Editing a minibinder against the PpiC domain of SurA

The target was the PpiC domain of the chaperone SurA from Albidiferax ferrireducens.

Target sequence: VTQSRARHILLRVSPQLTESAARDKLNEFKKRVAAGQADFAALARDHSQDGSAAQGGDLGWANPGMFVPEFEAVMNSLTPGQISEPLVSRFGVHLIQLME

Starting binder sequence: MSARVRELWKRYWNEITGFLKRNLPRFRKMKDSDIMREIRRFIRERGIAKTEEDEEELIESDIVYLAAFVPPQQ

The predicted pose of the binder on its target:
């Protein structure tokens, strides 16, 4: 059992940004990163709405069980470097990238 | 998030994330308002934020960061 490291971009759902719009925006970010047209960390710095934005969305190293189950399940389905489908949380929608 | 608070996260990254992660077992048994009170205490003890406005924004960005680690309290 080893630590994992992930980063994310969180867009908060609000009167200004619906869950549907947030998913669409995050999918656009995913496409741009996959095409080499954007940097995940730069998008996180510019757009993520939690404190990890300051470090490019970095959530740090975490032992198994530290992430909430739905995050951990998504992370376990990814390979290093892979970016998830958008995931809804109580604050909004997340795009997750497994780093290693 | 304001540029000032972003800089506070950069400067105090290890201290903030260490505090939050060290307290996860405890926070998972608390509602968000109680967690935010603990975060405020931490910030004040270390003098991280210089204005009340920055302190409030820092607390908010901390609790949102915890969404990946602390499930909703229902």

All structures and binding effects here were computed rather than measured, and could be mistaken.

The first candidate was p.Trp9Phe, in the binder's first helix, where tryptophan lay against the target's Gly51 and Ala54. Computed binding stayed about level, and the edit was not kept. Phenylalanine reached only Gly51, suggesting that a smaller aromatic ring was enough.

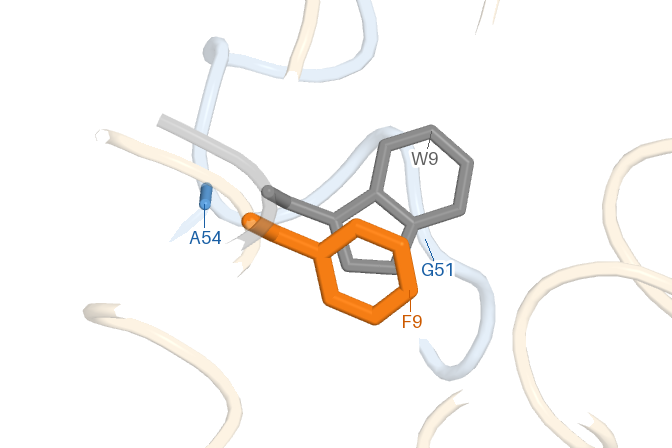
Close-up of p.Trp9Phe, with the old side chain gray, the new one orange, and target Gly51 and Ala54 blue. Only one of the repeated predictions is pictured each time, with dashes for its possible hydrogen bonds; the description keeps to bonds found in a majority of the models.

Next door, p.Lys10Glu reversed the charge of a residue touching the target's Ala54. The predicted effect was neutral, so lysine stayed. Glutamate made the same contact, and charge seemed to matter little here.

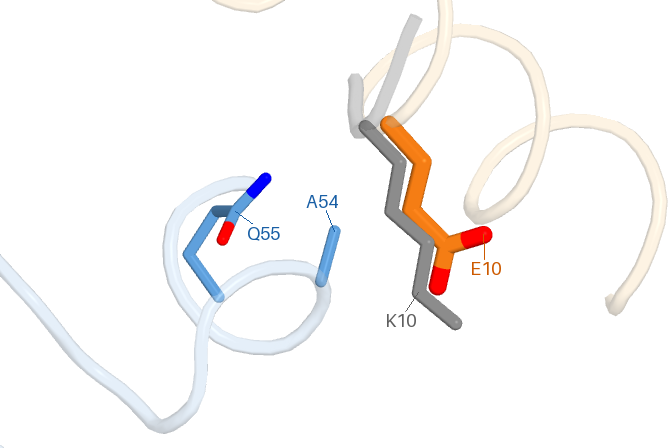
The p.Lys10Glu edit beside target Ala54 and Gln55.

The edit p.Ala68Pro fell just past the binder's third helix. Alanine nestled among the target's Leu59, Phe67 and Phe71 and formed a backbone hydrogen bond with its Val68. This candidate was predicted to bind better and became the best design so far. Proline preserved all these contacts, so its ring may have stiffened the loop or filled the hydrophobic hollow more snugly.

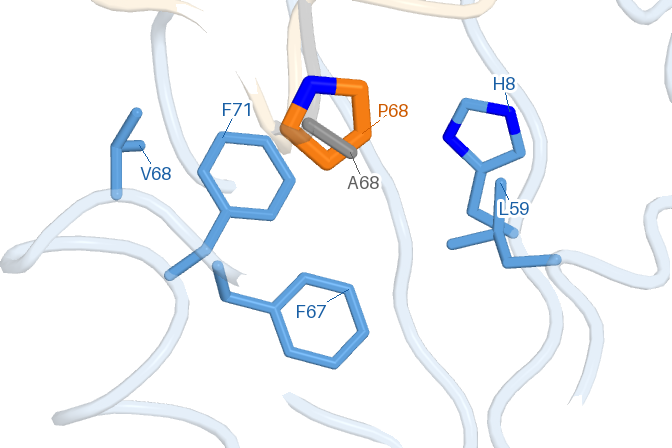
The p.Ala68Pro edit with target Leu59, Phe67, Val68 and Phe71.

Building on that, p.Arg28Leu replaced a first-helix arginine that hydrogen-bonded to the backbone of the target's Met66. Computed binding went down, and the edit was dropped. Leucine, shorter and with no side-chain donor, found no lasting contact, which probably explained the loss.

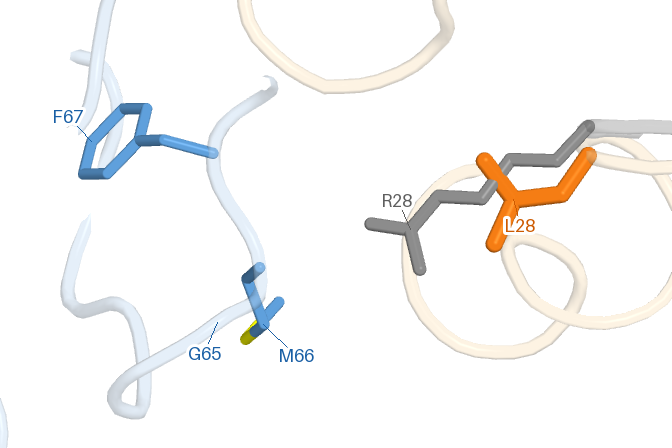
The p.Arg28Leu edit near target Gly65, Met66 and Phe67.

In the binder's tail loop, p.Phe69Ile changed a residue resting on the target's Leu59, Met66 and Phe67. The result was a large predicted loss. Isoleucine made no consistent contact, and the binder's Lys21 and Pro68 both lost hold of Leu59. Greasiness alone apparently could not replace the reach of a flat ring.

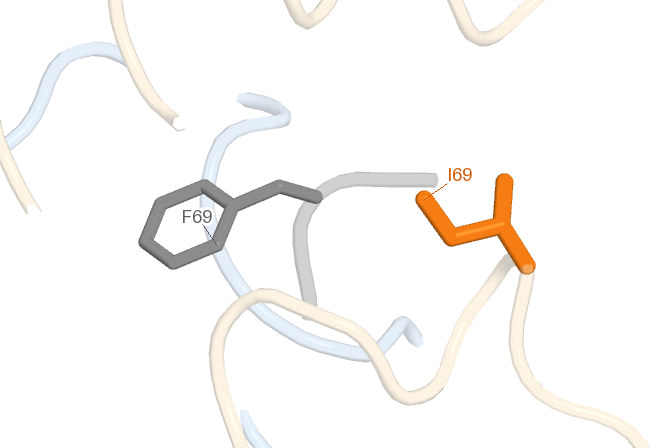
Close-up of p.Phe69Ile, with the earlier binder overlaid on the candidate's pose.

With p.Ala67Leu, a third-helix alanine touching the target's Phe91 grew larger. This was predicted to weaken binding greatly. Leucine added contact with the target's Val68 and a backbone hydrogen bond to its Arg90, but the pose shifted, and the binder's Lys21 and Arg28 lost hydrogen bonds to the target's Leu59 and Met66. The extra bulk likely disturbed the fit.

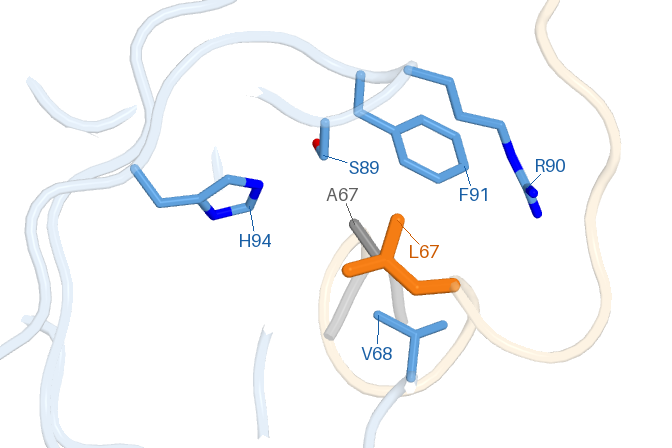
The p.Ala67Leu edit with target Val68, Arg90 and Phe91.

The same alanine against target Phe91 was changed in p.Ala67His. The predicted effect was negative, and alanine remained. Histidine also reached the target's Phe71 and Ser89, but the binder's Val70 lost its backbone hydrogen bond to target Arg90, again suggesting crowding.

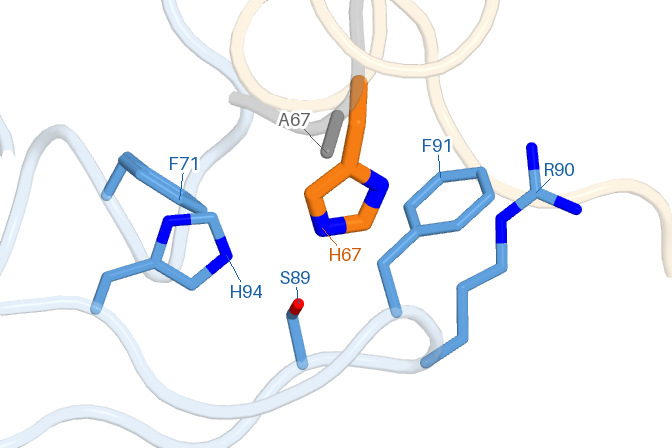
The p.Ala67His edit with target Phe71, Ser89 and Phe91.

The edit p.Tyr65Phe removed the hydroxyl from a third-helix tyrosine that touched the target's Asp50, Ser52 and Leu59 and hydrogen-bonded to the Leu59 backbone. The candidate was predicted to bind worse. Phenylalanine met only the target's Phe67, so the hydroxyl may have helped seat the ring at this partly polar site.

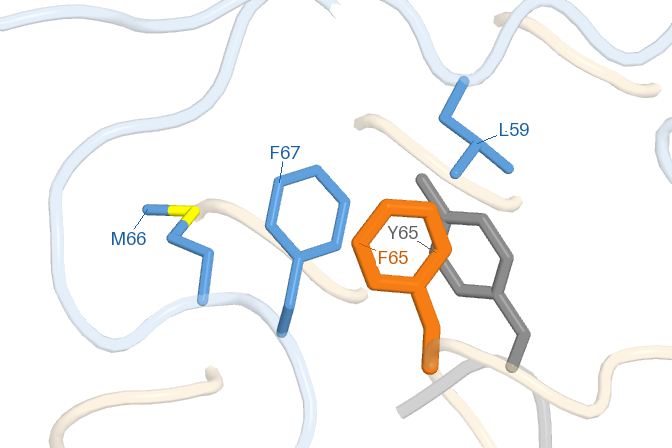
The p.Tyr65Phe edit near target Leu59, Met66 and Phe67.

Then p.Tyr65Lys put a flexible, charged chain in place of that tyrosine between target Asp50, Ser52 and Leu59. Computed binding fell steeply, and tyrosine was retained. No reliable bound arrangement emerged, leaving the reason uncertain, though losing both ring and hydroxyl plausibly cost more than losing the hydroxyl alone.

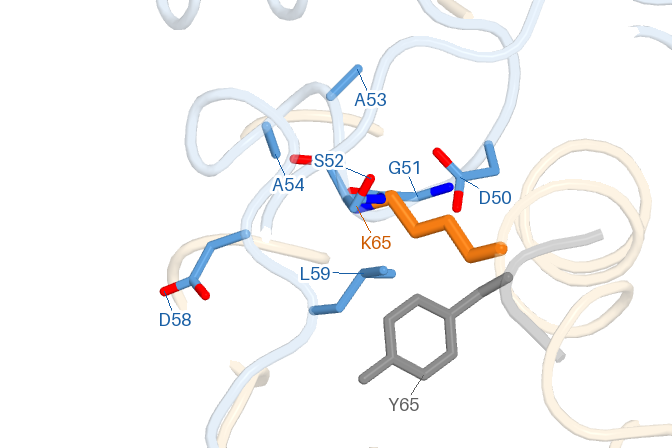
The p.Tyr65Lys edit overlaid on the earlier pose, near target Asp50, Ser52 and Leu59.

Back in the first helix, p.Lys10Ser shortened the lysine lying against the target's Ala54. Predicted binding hardly moved, and the edit was left behind. Serine only grazed target Ala54 and Gln55, further evidence that this position contributed little.

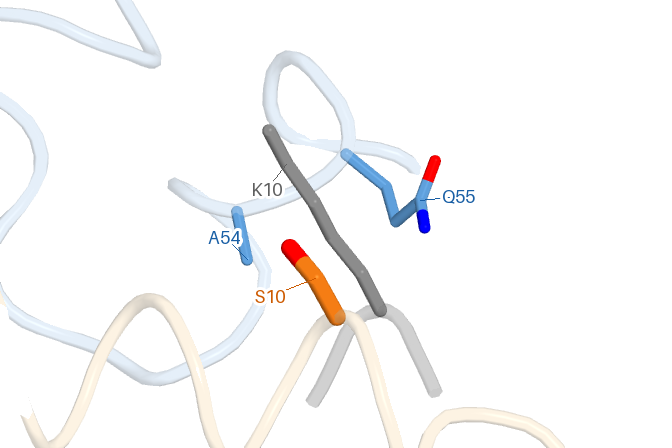
The p.Lys10Ser edit beside target Ala54 and Gln55.

At the binder's N-terminus, p.Met1Ala trimmed a methionine that touched the target's Gly51. The predicted effect was strongly negative, so methionine stayed. The candidate could not be placed on the target with confidence. Such a small contact did not explain so large a drop, especially as it had also vanished harmlessly with p.Trp9Phe.

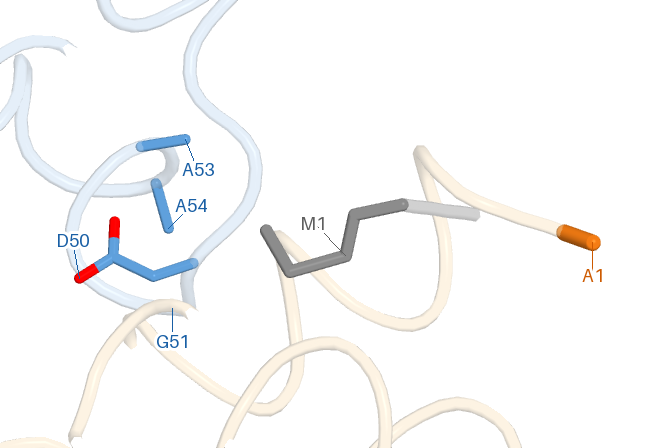
The p.Met1Ala edit overlaid on the earlier pose, near target Asp50 and Gly51.

The candidate p.Val64Met altered a third-helix valine in contact with the target's Leu10, Asp50 and Phe91. Computed binding went up sharply, making this, with Pro68, the best design so far. Methionine kept those partners and extended to the target's Arg12 and Gln49, while the binder's Ser61 gained contact with target Asp50. The long, flexible chain probably filled space that valine had left empty, outweighing a lost hydrogen bond from binder Lys21 to target Trp61.

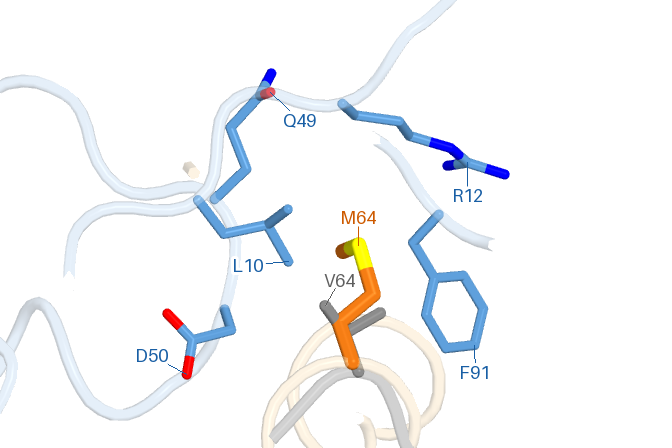
The p.Val64Met edit with target Leu10, Arg12, Gln49, Asp50 and Phe91.

On that background, p.Pro71Ala changed a tail proline that leaned on the target's Val68. It brought a predicted loss and was discarded. Alanine's backbone hydrogen-bonded to target Arg90, but the Val68 contact disappeared. Proline's nonpolar ring, and perhaps its rigidity, seemed more valuable.

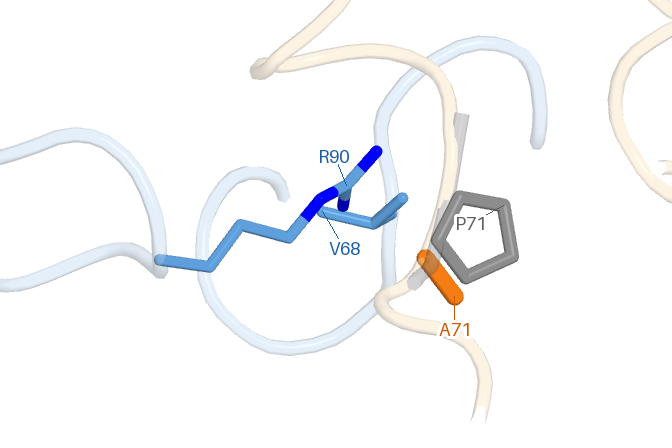
The p.Pro71Ala edit with target Val68 and Arg90.

In the first helix, p.Lys21Tyr replaced a lysine hydrogen-bonded to the backbone of the target's Leu59. The candidate was predicted to bind about as well, and lysine was kept. Tyrosine maintained the bond and also touched target Met66, suggesting that either long donor could serve.

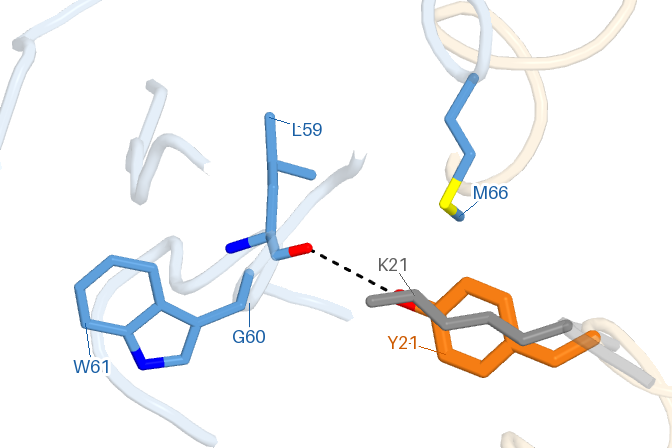
The p.Lys21Tyr edit with target Leu59, Trp61 and Met66.

The edit p.Trp9Arg revisited the tryptophan covering the target's Gly51 and Ala54. It was predicted to weaken binding severely. Arginine touched Gly51 and hydrogen-bonded to its backbone, but the binder's Met1 and Lys10 lost their target contacts. Since phenylalanine had been tolerated, this flat patch probably suited an aromatic face better than a charged chain.

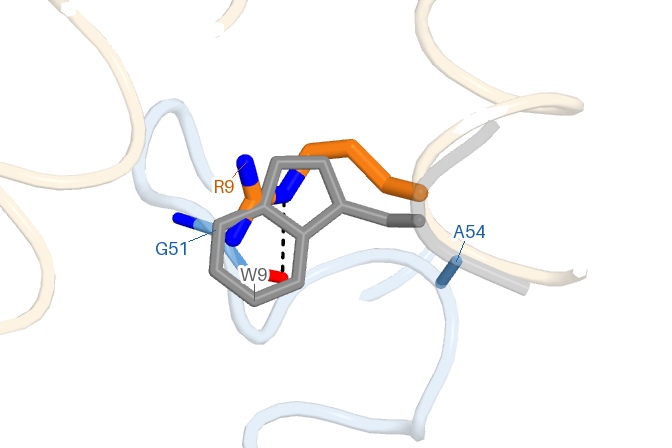
The p.Trp9Arg edit beside target Gly51 and Ala54.

Further along the tail, p.Pro72Leu swapped a proline lying against the target's Arg90. Computed binding went far down. Leucine contacted target Ser89 instead, and the backbone hydrogen bond from binder Val70 to Arg90 was lost. The hydrophobic side chain may have drawn the tail out of position.

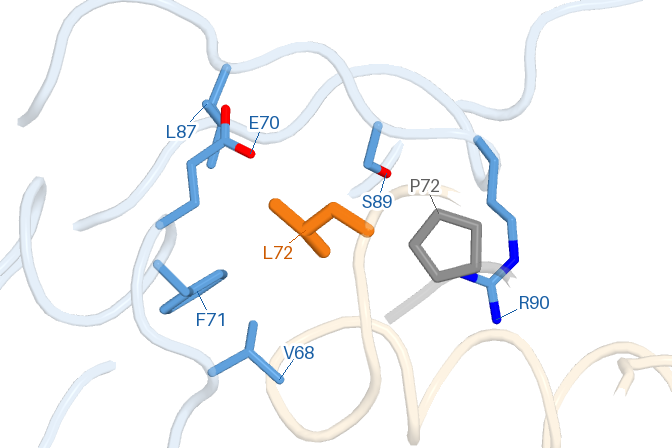
The p.Pro72Leu edit near target Val68, Ser89 and Arg90.

With p.Ala67Arg, the alanine facing target Phe91 became long and charged. A large predicted loss followed, and the edit was rejected. Arginine still touched Phe91, and some contacts formed elsewhere, but the binder's Ile63 left Phe91 and its Asp32 lost a salt bridge to target Arg90. Bulk again seemed the likely problem, perhaps compounded by positive charge near Arg90.

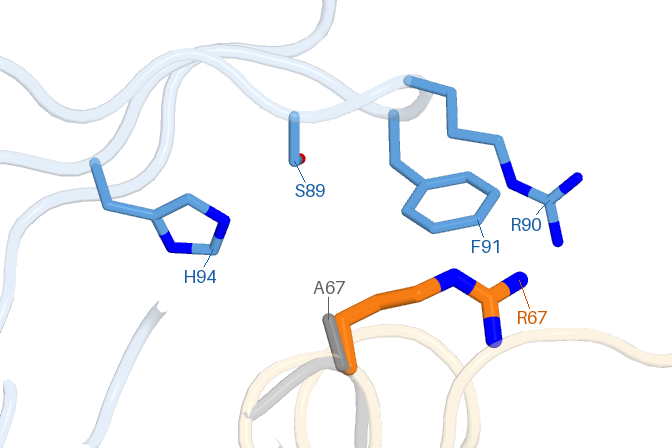
The p.Ala67Arg edit with target Ser89, Arg90 and Phe91.

The candidate p.Pro72Glu made the proline beside the target's Arg90 acidic. It was predicted to strengthen binding and was carried forward. Unlike leucine, glutamate stayed against Arg90, and the binder's Val70 kept its hydrogen bond. Opposite charges may have helped, although no salt bridge from this glutamate was modelled.

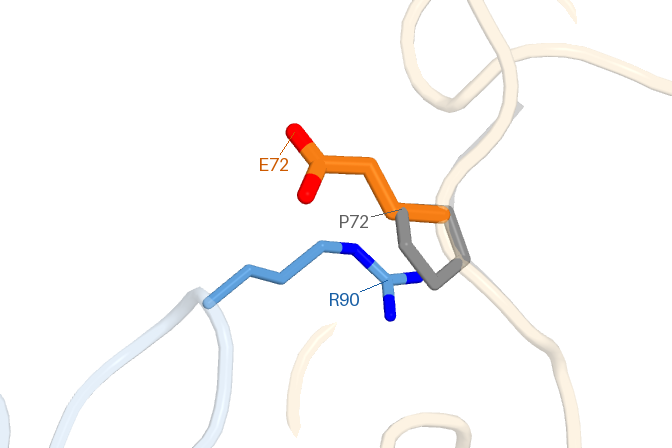
The p.Pro72Glu edit beside target Arg90.

The best design overall was p.Val64Met/p.Ala68Pro/p.Pro72Glu, which was predicted to bind far better than the starting binder and had a confidently modelled interface.

Final binder sequence: MSARVRELWKRYWNEITGFLKRNLPRFRKMKDSDIMREIRRFIRERGIAKTEEDEEELIESDIMYLAPFVPEQQ

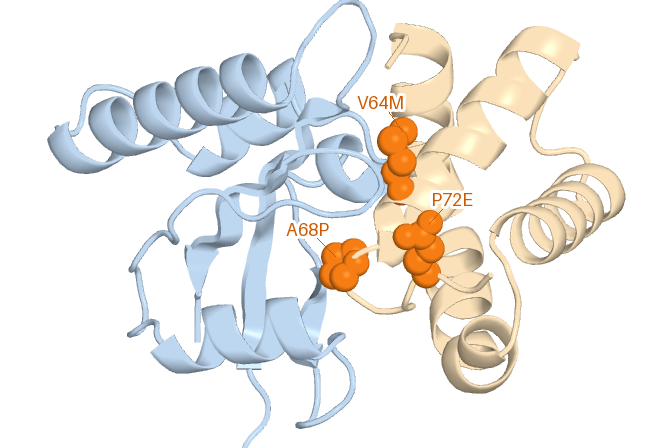
The final complex, with the target pale blue, the binder pale orange and the changed side chains as orange spheres.

The predictions favored a binder whose third helix and tail carried much of the interface. They preferred a long, flexible hydrophobic residue at binder position 64, reaching between target Leu10, Arg12 and Phe91, along with tyrosine at 65 and a small alanine at 67. In the tail, they favored Pro68 and Phe69 against the target's hydrophobic patch around Leu59 and Phe67, Pro71 on target Val68, and an acidic residue at 72 beside target Arg90.

In the binder's first helix, the predictions favored an aromatic ring at 9 over target Gly51, and long hydrogen-bond donors at 21 and 28 for the target's exposed backbone, while position 10 was permissive. They argued against bulk at binder position 67, arginine at 9, leucine at 28 or 72, isoleucine at 69, stripping the hydroxyl or ring from Tyr65 and, for unclear reasons, shortening Met1.